# Design review: an antibody Fv against a Hyphomicrobiales lysozyme

The starting design is an antibody Fv modelled against a lysozyme from Hyphomicrobiales, possibly a single domain of that protein. Nothing here is measured: all structures and outcomes are computed.

Target: MRKCLAAPDAVPDKPYVAFLSLSYNIGTGAFCGSTVARRANAGDFRGACNAIPMWNRAGGQVVPGLINRRADEQRLCLEGTR

Starting design: VH: QVQLKQSDAELVKPGASVKISCKASGYDFVESRMHWVKQKPEQGLDWIGYIFPIEDLIKYNEKFKDKVTLTADKSSSTASMHLNSLTSEDSAVYFCKRTYDYDDYWGQGTTLTVSS VL: DILMTQSHKFMSTSVGDRVSITCKASQDVKNYLAWYQQKPGRSPKVLIYSGSNRYTGVPDRFTGSGSGTDFTLTISNVQSEDLTDYFCQQDLRAPQTFGVGTKLELK

The two are predicted to dock like this:
């Protein structure tokens, strides 16, 4: 996950934890190419948090369990933005 | 209510080792970085590094990497800093702190005096 | 390492005055710049984060400005309790680095 980030030590604590949870679930390759990583690297952490719910599919299908996990990750992420 | 309580002041001899502790309460210890900062009297601040308990991730300022070892005990929500091979240059006030981006909380400081 | 330079170690002022404390970074730190106040024997206290945002409970007379490499903390209507030490800090890149501080003292 850190290798996908231009300034990993500058990512706020709660967004970092959310990105870590997401990256662990979807894989590092998918995270590096994600809108989440791109917005985080632009310094737009709120925008990165709001991109987390895009990752709600497994096997090409929307998965309700992933919707819930993404919502929890997004909530944590947004708590760490101003 | 967030609190960071540091261990008491230490008076030690050159060549010894010391451990300074920082007990956290009132927030999720595992999901927050704990930073350590050195301040010599009447001087600026030196960032020592941080520990991020969720990944057991430790980031050191290179100038301290051979002097300092950072640890965290998740069960007691306690971060610790071990300093080895003490000299008079290590005499300072040492602070633990959380990242300011959510809450800005600093421990009260631990004064270390290295004297022969 | 990113060097943070505060050009004045001491500045003299009077109660009621306006004073500006400067901080220069050796590299672009974008808006990853904080200002701290520290009273003798106390822990530092954040005043400004992200270059210009006042932290909760910080009086309006404290204003942060600048981005990139040049930053300013302005104190309008200086109060006697403001006559203490001020540090800038960057946290874009490890190691995080601080200015050596500026002591604001009575003229």
């Amino acid at each position: 996950m850190r290798k996908c980030l231009a300034a990993p030590d500058a990512v706020p604590d709660k967004p970092y934890v959310a990105f870590l949870s997401l990256s662990y679930n979807i894989g590092t390759g998918a995270f590096c190419g994600s809108t989440v990583a791109r917005r985080a690297n632009a310094g737009d952490f709120r925008g990165a948090c709001n991109a987390i719910p895009m990752w709600n599919r497994a096997g090409g299908q929307v998965v309700p369990g992933l919707i819930n996990r993404r919502a929890d990750e997004q909530r944590l992420c947004l708590e760490g933005t101003r | 209510q967030v609190q960071l309580k540091q261990s008491d002041a230490e008076l030690v001899k050159p060549g010894a080792s010391v451990k300074i502790s920082c007990k956290a309460s009132g927030y999720d210890f595992v999901e927050s970085r704990m930073h350590w900062v050195k301040q010599k009297p009447e001087q600026g601040l030196d960032w020592i590094g941080y520990i991020f308990p969720i990944e057991d991730l430790i980031k050191y300022n290179e100038k301290f990497k051979d002097k300092v070892t950072l640890t965290a005990d998740k069960s007691s929500s306690t971060a610790s800093m071990h300093l080895n091979s003490l000299t008079s240059e290590d005499s300072a006030v040492y602070f633990c702190k959380r990242t300011y981006d959510y809450d800005d909380y600093w421990g009260q400081g631990t004064t270390l005096t290295v004297s022969s | 390492d990113i060097l943070m330079t505060q050009s004045h170690k001491f500045m003299s002022t009077s109660v009621g005055d306006r004073v500006s404390i400067t901080c220069k970074a050796s590299q672009d730190v974008k808006n990853y710049l904080a200002w701290y106040q520290q009273k003798p024997g106390r822990s530092p206290k954040v005043l400004i984060y992200s270059g210009s945002n006042r932290y909760t409970g910080v009086p309006d007379r404290f204003t942060g400005s600048g981005s990139g490499t040049d930053f300013t903390l302005t104190i309008s209507n200086v109060q006697s309790e403001d006559l203490t030490d001020y540090f800038c800090q960057q946290d874009l890149r490890a190691p995080q680095t601080f200015g050596v501080g500026t002591k604001l003292e009575l003229k």

Numbering is sequential along each chain. Binder residues are marked HC (heavy chain) or LC (light chain), and unmarked residues are the target's.

HC R33 forms a salt bridge with D13 and hydrogen bonds to the backbone of P8 and V11. In CDR-H2, HC F52, HC I54 and HC E55 cover the helical patch of Y16, V17 and L20, while HC Y50 and HC K59 reach D9. CDR-H3 and LC Y49 meet the C-terminal R82. Each mutant is built on, and compared with, the current lead.

## Across the CDRs

The first mutant combines Y to S at HC position 50, D to S at HC 101 and Y to G at LC 32. The predicted outcome is a steep decline in binding. The original residues hydrogen bond to R2 and D9, bond through the backbone to R82, and rest against A10, respectively. The mutant has no reliable placement. Losing both aromatic rings may be responsible, but no substitution is isolated.

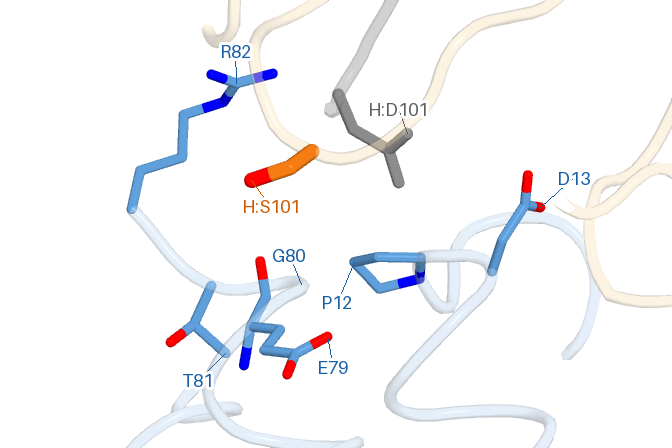
D to S at HC 101, overlaid on the earlier pose near P12, D13 and R82, with the old side chain gray, the new one orange and target residues blue. Each close-up shows one of several predicted models, with close polar atoms joined by dashes; some don't hold up in repeat predictions, and the text doesn't count them.

Next come E to K at HC 31, F to N at HC 52 and L to M at LC 92, probably binding far more loosely than the current lead. HC E31 lies against V17, HC F52 covers Y16 and V17, and LC L92 only grazes A7 and A10. No dependable complex emerges. A small polar amide seems a poor cover for the helical patch, though the blame may be shared.

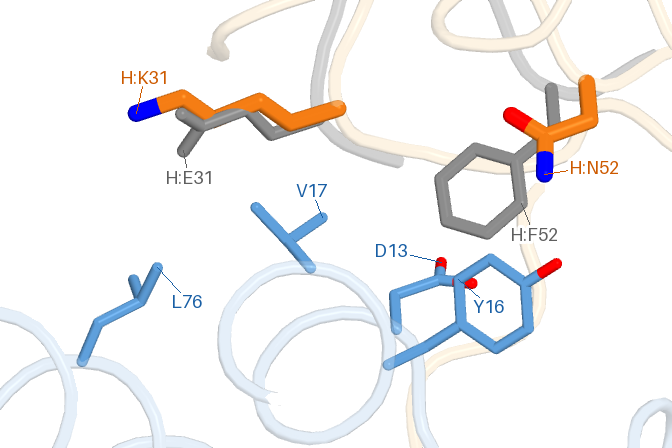
F to N at HC 52 and E to K at HC 31, with D13, Y16, V17 and L76.

A mutant with S to H at HC 32 and T to G at HC 99 has enhanced predicted binding. Serine scarcely reaches D13, whereas histidine hydrogen bonds to it and lies against D13 and K14. Glycine gives up threonine's hydrogen bond to D13, so the pair appears to hand that job to a larger side chain. Both substitutions enter the current lead.

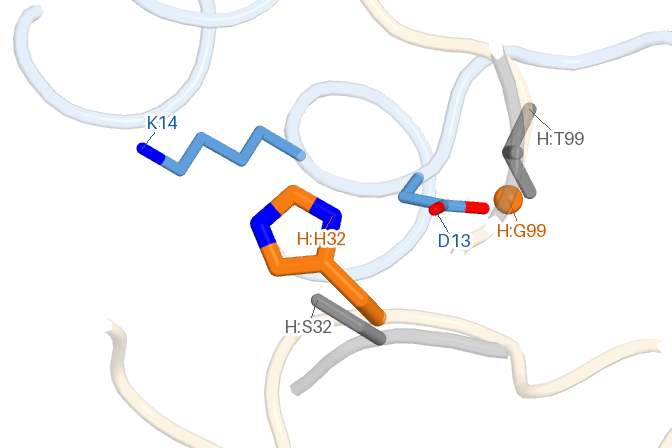
S to H at HC 32 and T to G at HC 99, with D13 and K14.

## CDR-H2 and the light chain

When F to V at HC 52 is modelled, the complex is greatly destabilized. The phenyl ring spans D13, Y16 and V17 in the current lead, and with valine the binder finds no convincing position. Valine is also hydrophobic, so the likely shortfall is size or shape.

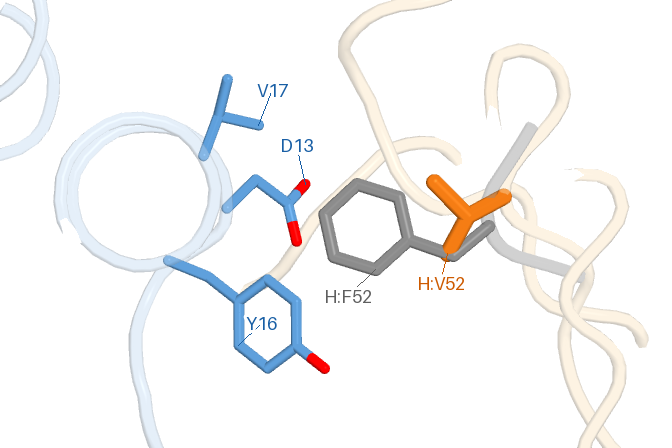
V in place of F at HC 52, overlaid on the earlier pose with D13, Y16 and V17.

With Y to W at LC 49, predicted affinity stays about where it was. Either ring at this framework position lies against R82, and the larger one finds no new partner. Tyrosine stays.

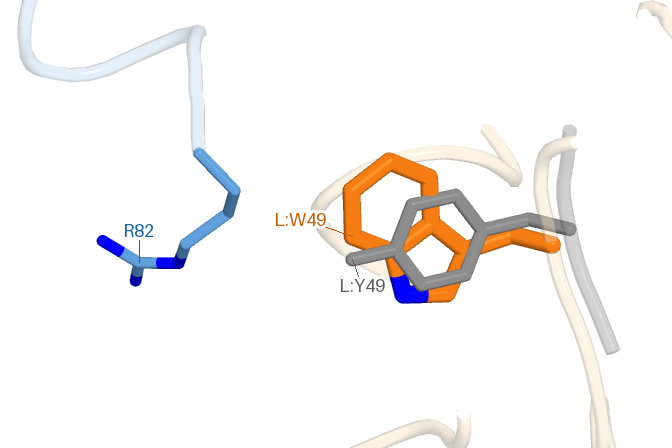
Y to W at LC 49, with R82.

For the mutant with D to Y at LC 91, predicted affinity rises. Both residues only brush D9 and A10, so direct contacts do not explain the gain. Removing a negative charge near D9 may help, as may an indirect shift: HC Y102 now meets P12, while HC D101 leaves G80. This mutant becomes the current lead.

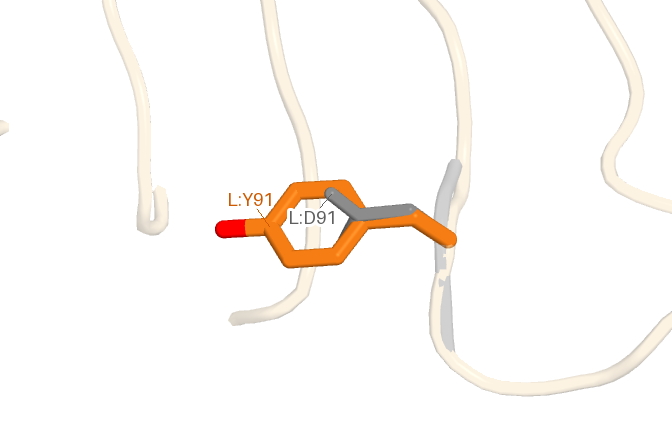
D to Y at LC 91, with no target residue close enough to be drawn.

## The D13 to L20 helix and its surroundings

H to A at HC 32 is paired with I to V at HC 54. The predicted result is a large decline. Alanine loses histidine's hydrogen bond to D13 and its contact with K14, and valine no longer reaches V17. The binder shifts, and HC E55 comes away from Y16. Shortening both side chains seems to loosen the hold on the helix.

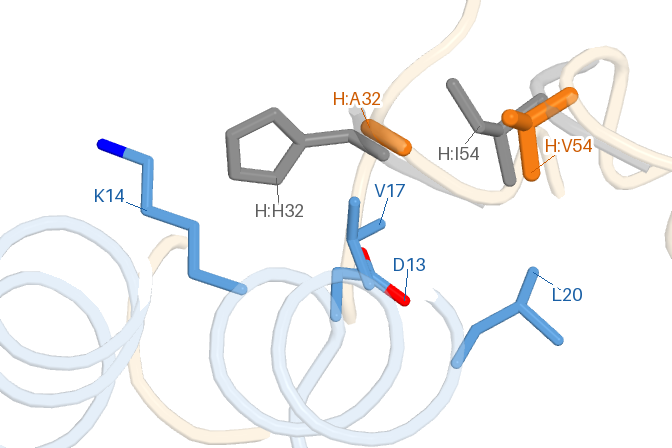
H to A at HC 32 and I to V at HC 54, with D13, K14, V17 and L20.

The combination of E to F at HC 55, D to N at HC 101 and Y to F at HC 102 is probably looser than the current lead. HC F55 adds contact with V17 but cannot keep glutamate's hydrogen bond to Y16. HC N101 loses a faint touch on P12, and HC F102 keeps G80 and R82 while releasing P12 and T81. The missing hydrogen bond is one plausible cause.

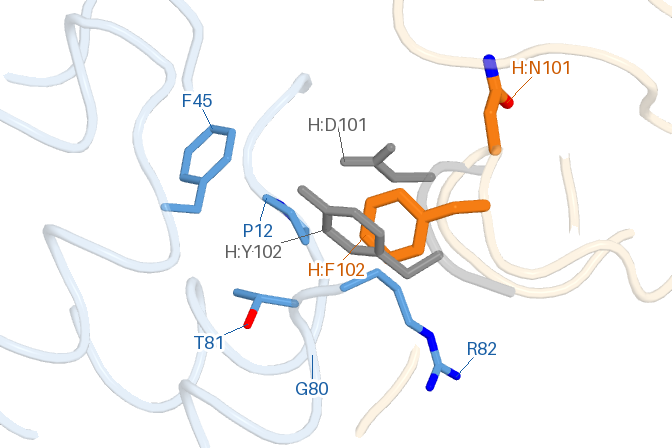
Y to F at HC 102 and D to N at HC 101, with P12, G80, T81 and R82.

The mutant with F to L at HC 52 shows sharply diminished predicted binding. The ring's contacts with D13, Y16 and V17 give way to an uncertain placement. Since leucine fares like valine, this site appears to need a broad, flat ring.

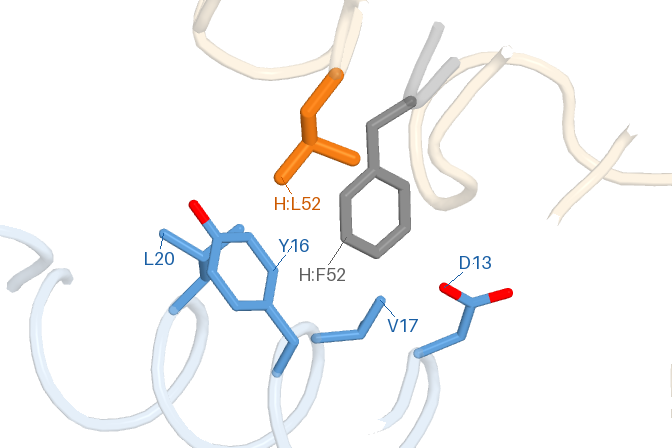
F to L at HC 52, with D13, Y16, V17 and L20.

Modelling R to K at HC 33 strongly destabilizes the complex. Lysine keeps the salt bridge and other contacts with D13 but loses the hydrogen bonds to the backbone of P8 and V11. Charge alone seems insufficient: arginine's branched guanidinium group can serve several acceptors over a wider reach.

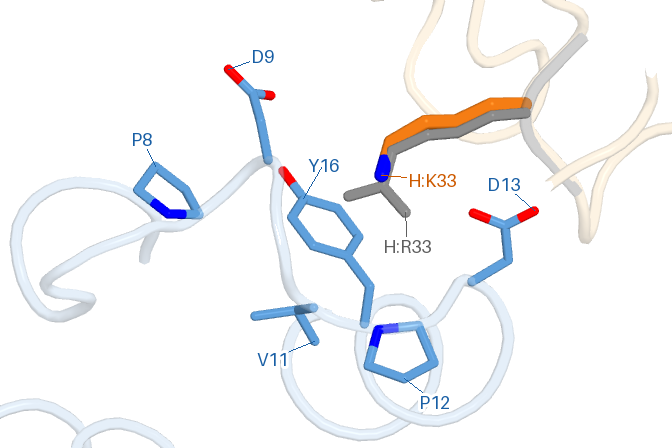
R to K at HC 33, with P8, V11 and D13.

With Y to K at HC 102, expected affinity holds roughly steady. Tyrosine touches P12, G80, T81 and R82, and lysine only R82, suggesting that the wider contact adds little. The current lead is unchanged.

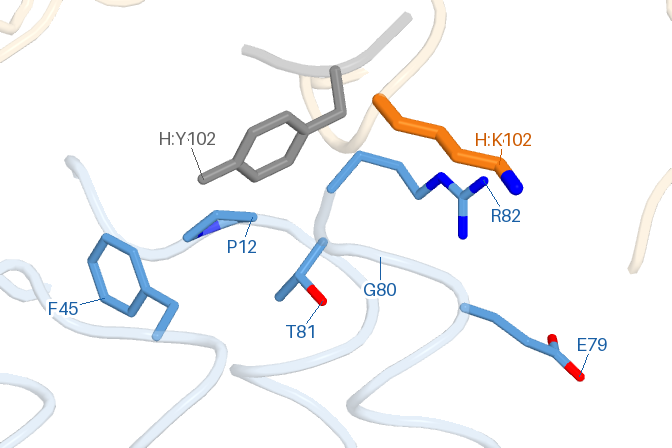
Y to K at HC 102, with P12, G80, T81 and R82.

For E to I at HC 55 with K to R at LC 30, predicted affinity falls. Isoleucine still lies against Y16 and L20 but makes no hydrogen bond. LC R30 bonds to the backbone of N41, where lysine had no stable contact. Both mutants that replace HC E55 lose the Y16 bond and HC L57's contact with R2, which hints that glutamate matters, though it is never changed alone.

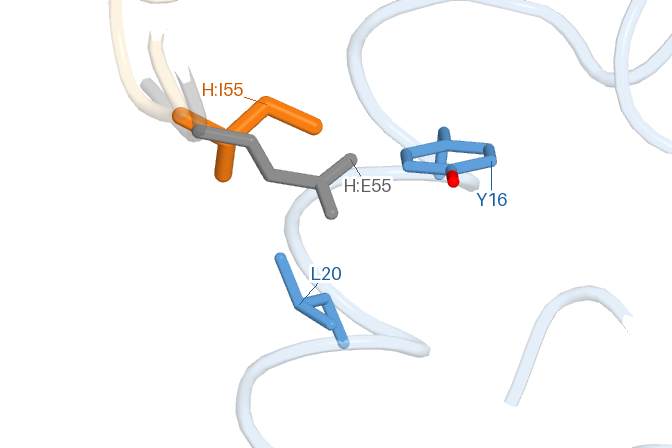
E to I at HC 55, with Y16 and L20.

## Around D9, D13 and the C terminus

Another mutant carries Y to T at HC 50 and Y to R at HC 102. Binding is predicted to decline. Threonine loses tyrosine's hydrogen bonds to R2 and D9 and makes no lasting contact. Arginine leaves P12 but bonds to the backbone of G80 and R82. Because HC 102 tolerates lysine, the loss at HC 50 is the likelier cause.

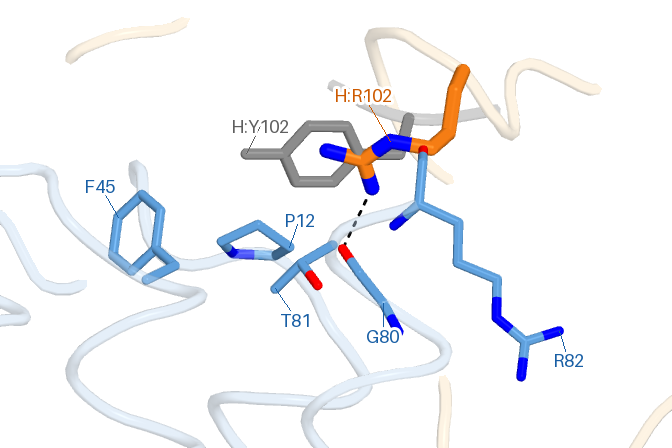
Y to R at HC 102, with P12, G80, T81 and R82.

Together, H to Y at HC 32, R to W at HC 33 and Y to L at HC 102 probably bind far more weakly than the current lead. They replace the main partners of D13 and a ring beside the C terminus, and no credible complex results. Tryptophan cannot form arginine's salt bridge, and crowding may add to the cost.

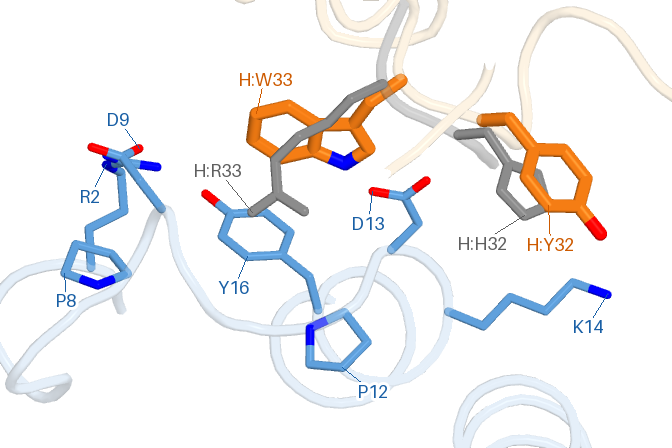
R to W at HC 33 and H to Y at HC 32, overlaid on the earlier pose with P8, D13 and K14.

The mutant with Y to F at HC 50 has essentially preserved predicted binding. The hydrogen bonds to R2 and D9 disappear, but the ring rests against D9. Given the serine and threonine mutants, the ring seems to matter more than the hydroxyl. Tyrosine is retained.

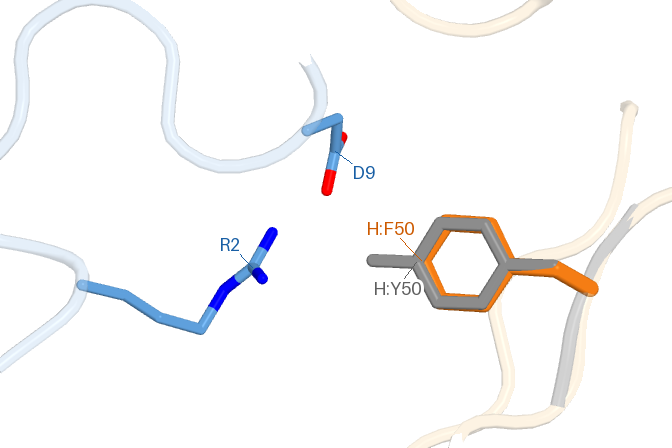
Y to F at HC 50, with R2 and D9.

When D to N at HC 28, E to R at HC 31 and A to L at LC 94 are modelled, the complex is stabilized. Neither residue at HC 28 holds the target. HC R31 settles against V17, which glutamate only skims in the current lead, and LC L94 reaches D9 more fully than alanine. HC K59 loses its salt bridge to D9. Closer packing or reduced negative charge may explain the gain, and all three substitutions are carried forward.

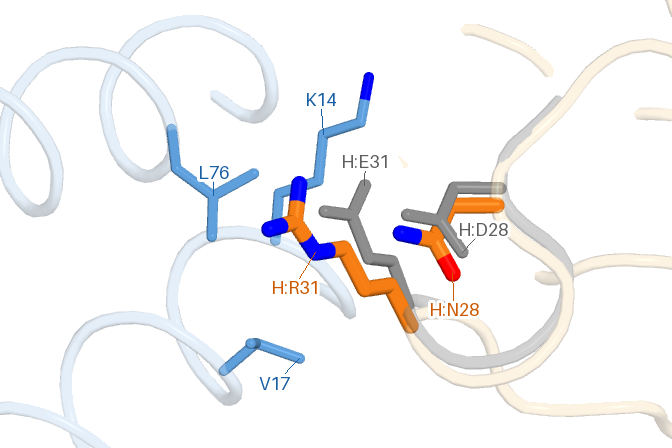
E to R at HC 31 and D to N at HC 28, with K14, V17 and L76.

With Y to F at HC 102, computed affinity remains about level. Phenylalanine keeps R82 and lets go of G80, again suggesting a permissive position. Tyrosine stays.

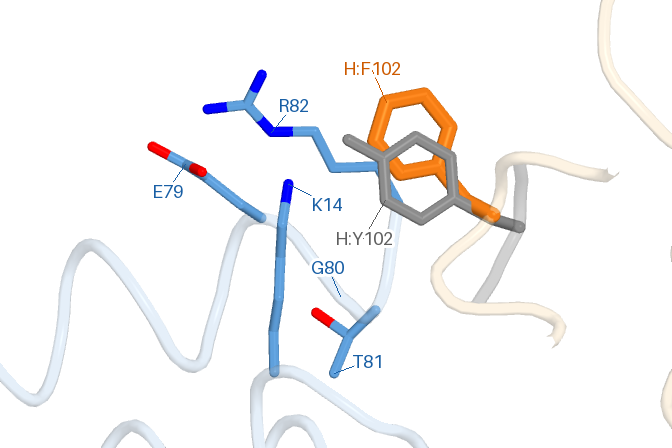
Y to F at HC 102, with G80, T81 and R82.

## What the target favors

The best design carries HC N28, HC R31, HC H32, HC G99, LC Y91 and LC L94. It has a confidently modelled interface and is predicted to bind far better than the start.

Final design: VH: QVQLKQSDAELVKPGASVKISCKASGYNFVRHRMHWVKQKPEQGLDWIGYIFPIEDLIKYNEKFKDKVTLTADKSSSTASMHLNSLTSEDSAVYFCKRGYDYDDYWGQGTTLTVSS VL: DILMTQSHKFMSTSVGDRVSITCKASQDVKNYLAWYQQKPGRSPKVLIYSGSNRYTGVPDRFTGSGSGTDFTLTISNVQSEDLTDYFCQQYLRLPQTFGVGTKLELK

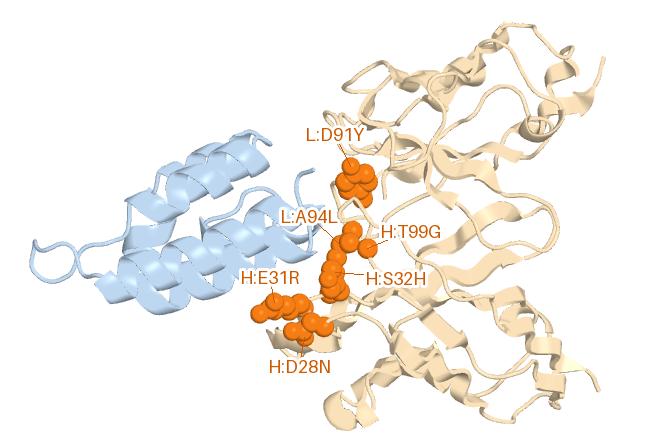
The whole final complex, with the target pale blue, the binder pale orange and side chains that differ from the start as orange spheres.

The predictions most clearly favor arginine at HC 33, linking D13 to the backbone of P8 and V11, and phenylalanine at HC 52, covering Y16 and V17. With less direct support, they favor histidine at HC 32 alongside glycine at HC 99, isoleucine at HC 54 against V17, and a hydrogen-bonding glutamate at HC 55 beside Y16.

Near D9, they favor an aromatic ring at HC 50 and tyrosine over aspartate at LC 91. HC N28, HC R31 and LC L94 are supported only as a set. The contacts with R82, from HC 102 and LC 49, tolerate the single substitutions tried but gain nothing from them. The predictions argue against shrinking the side chains on the helix, and especially against seemingly conservative swaps such as lysine at HC 33 or leucine at HC 52.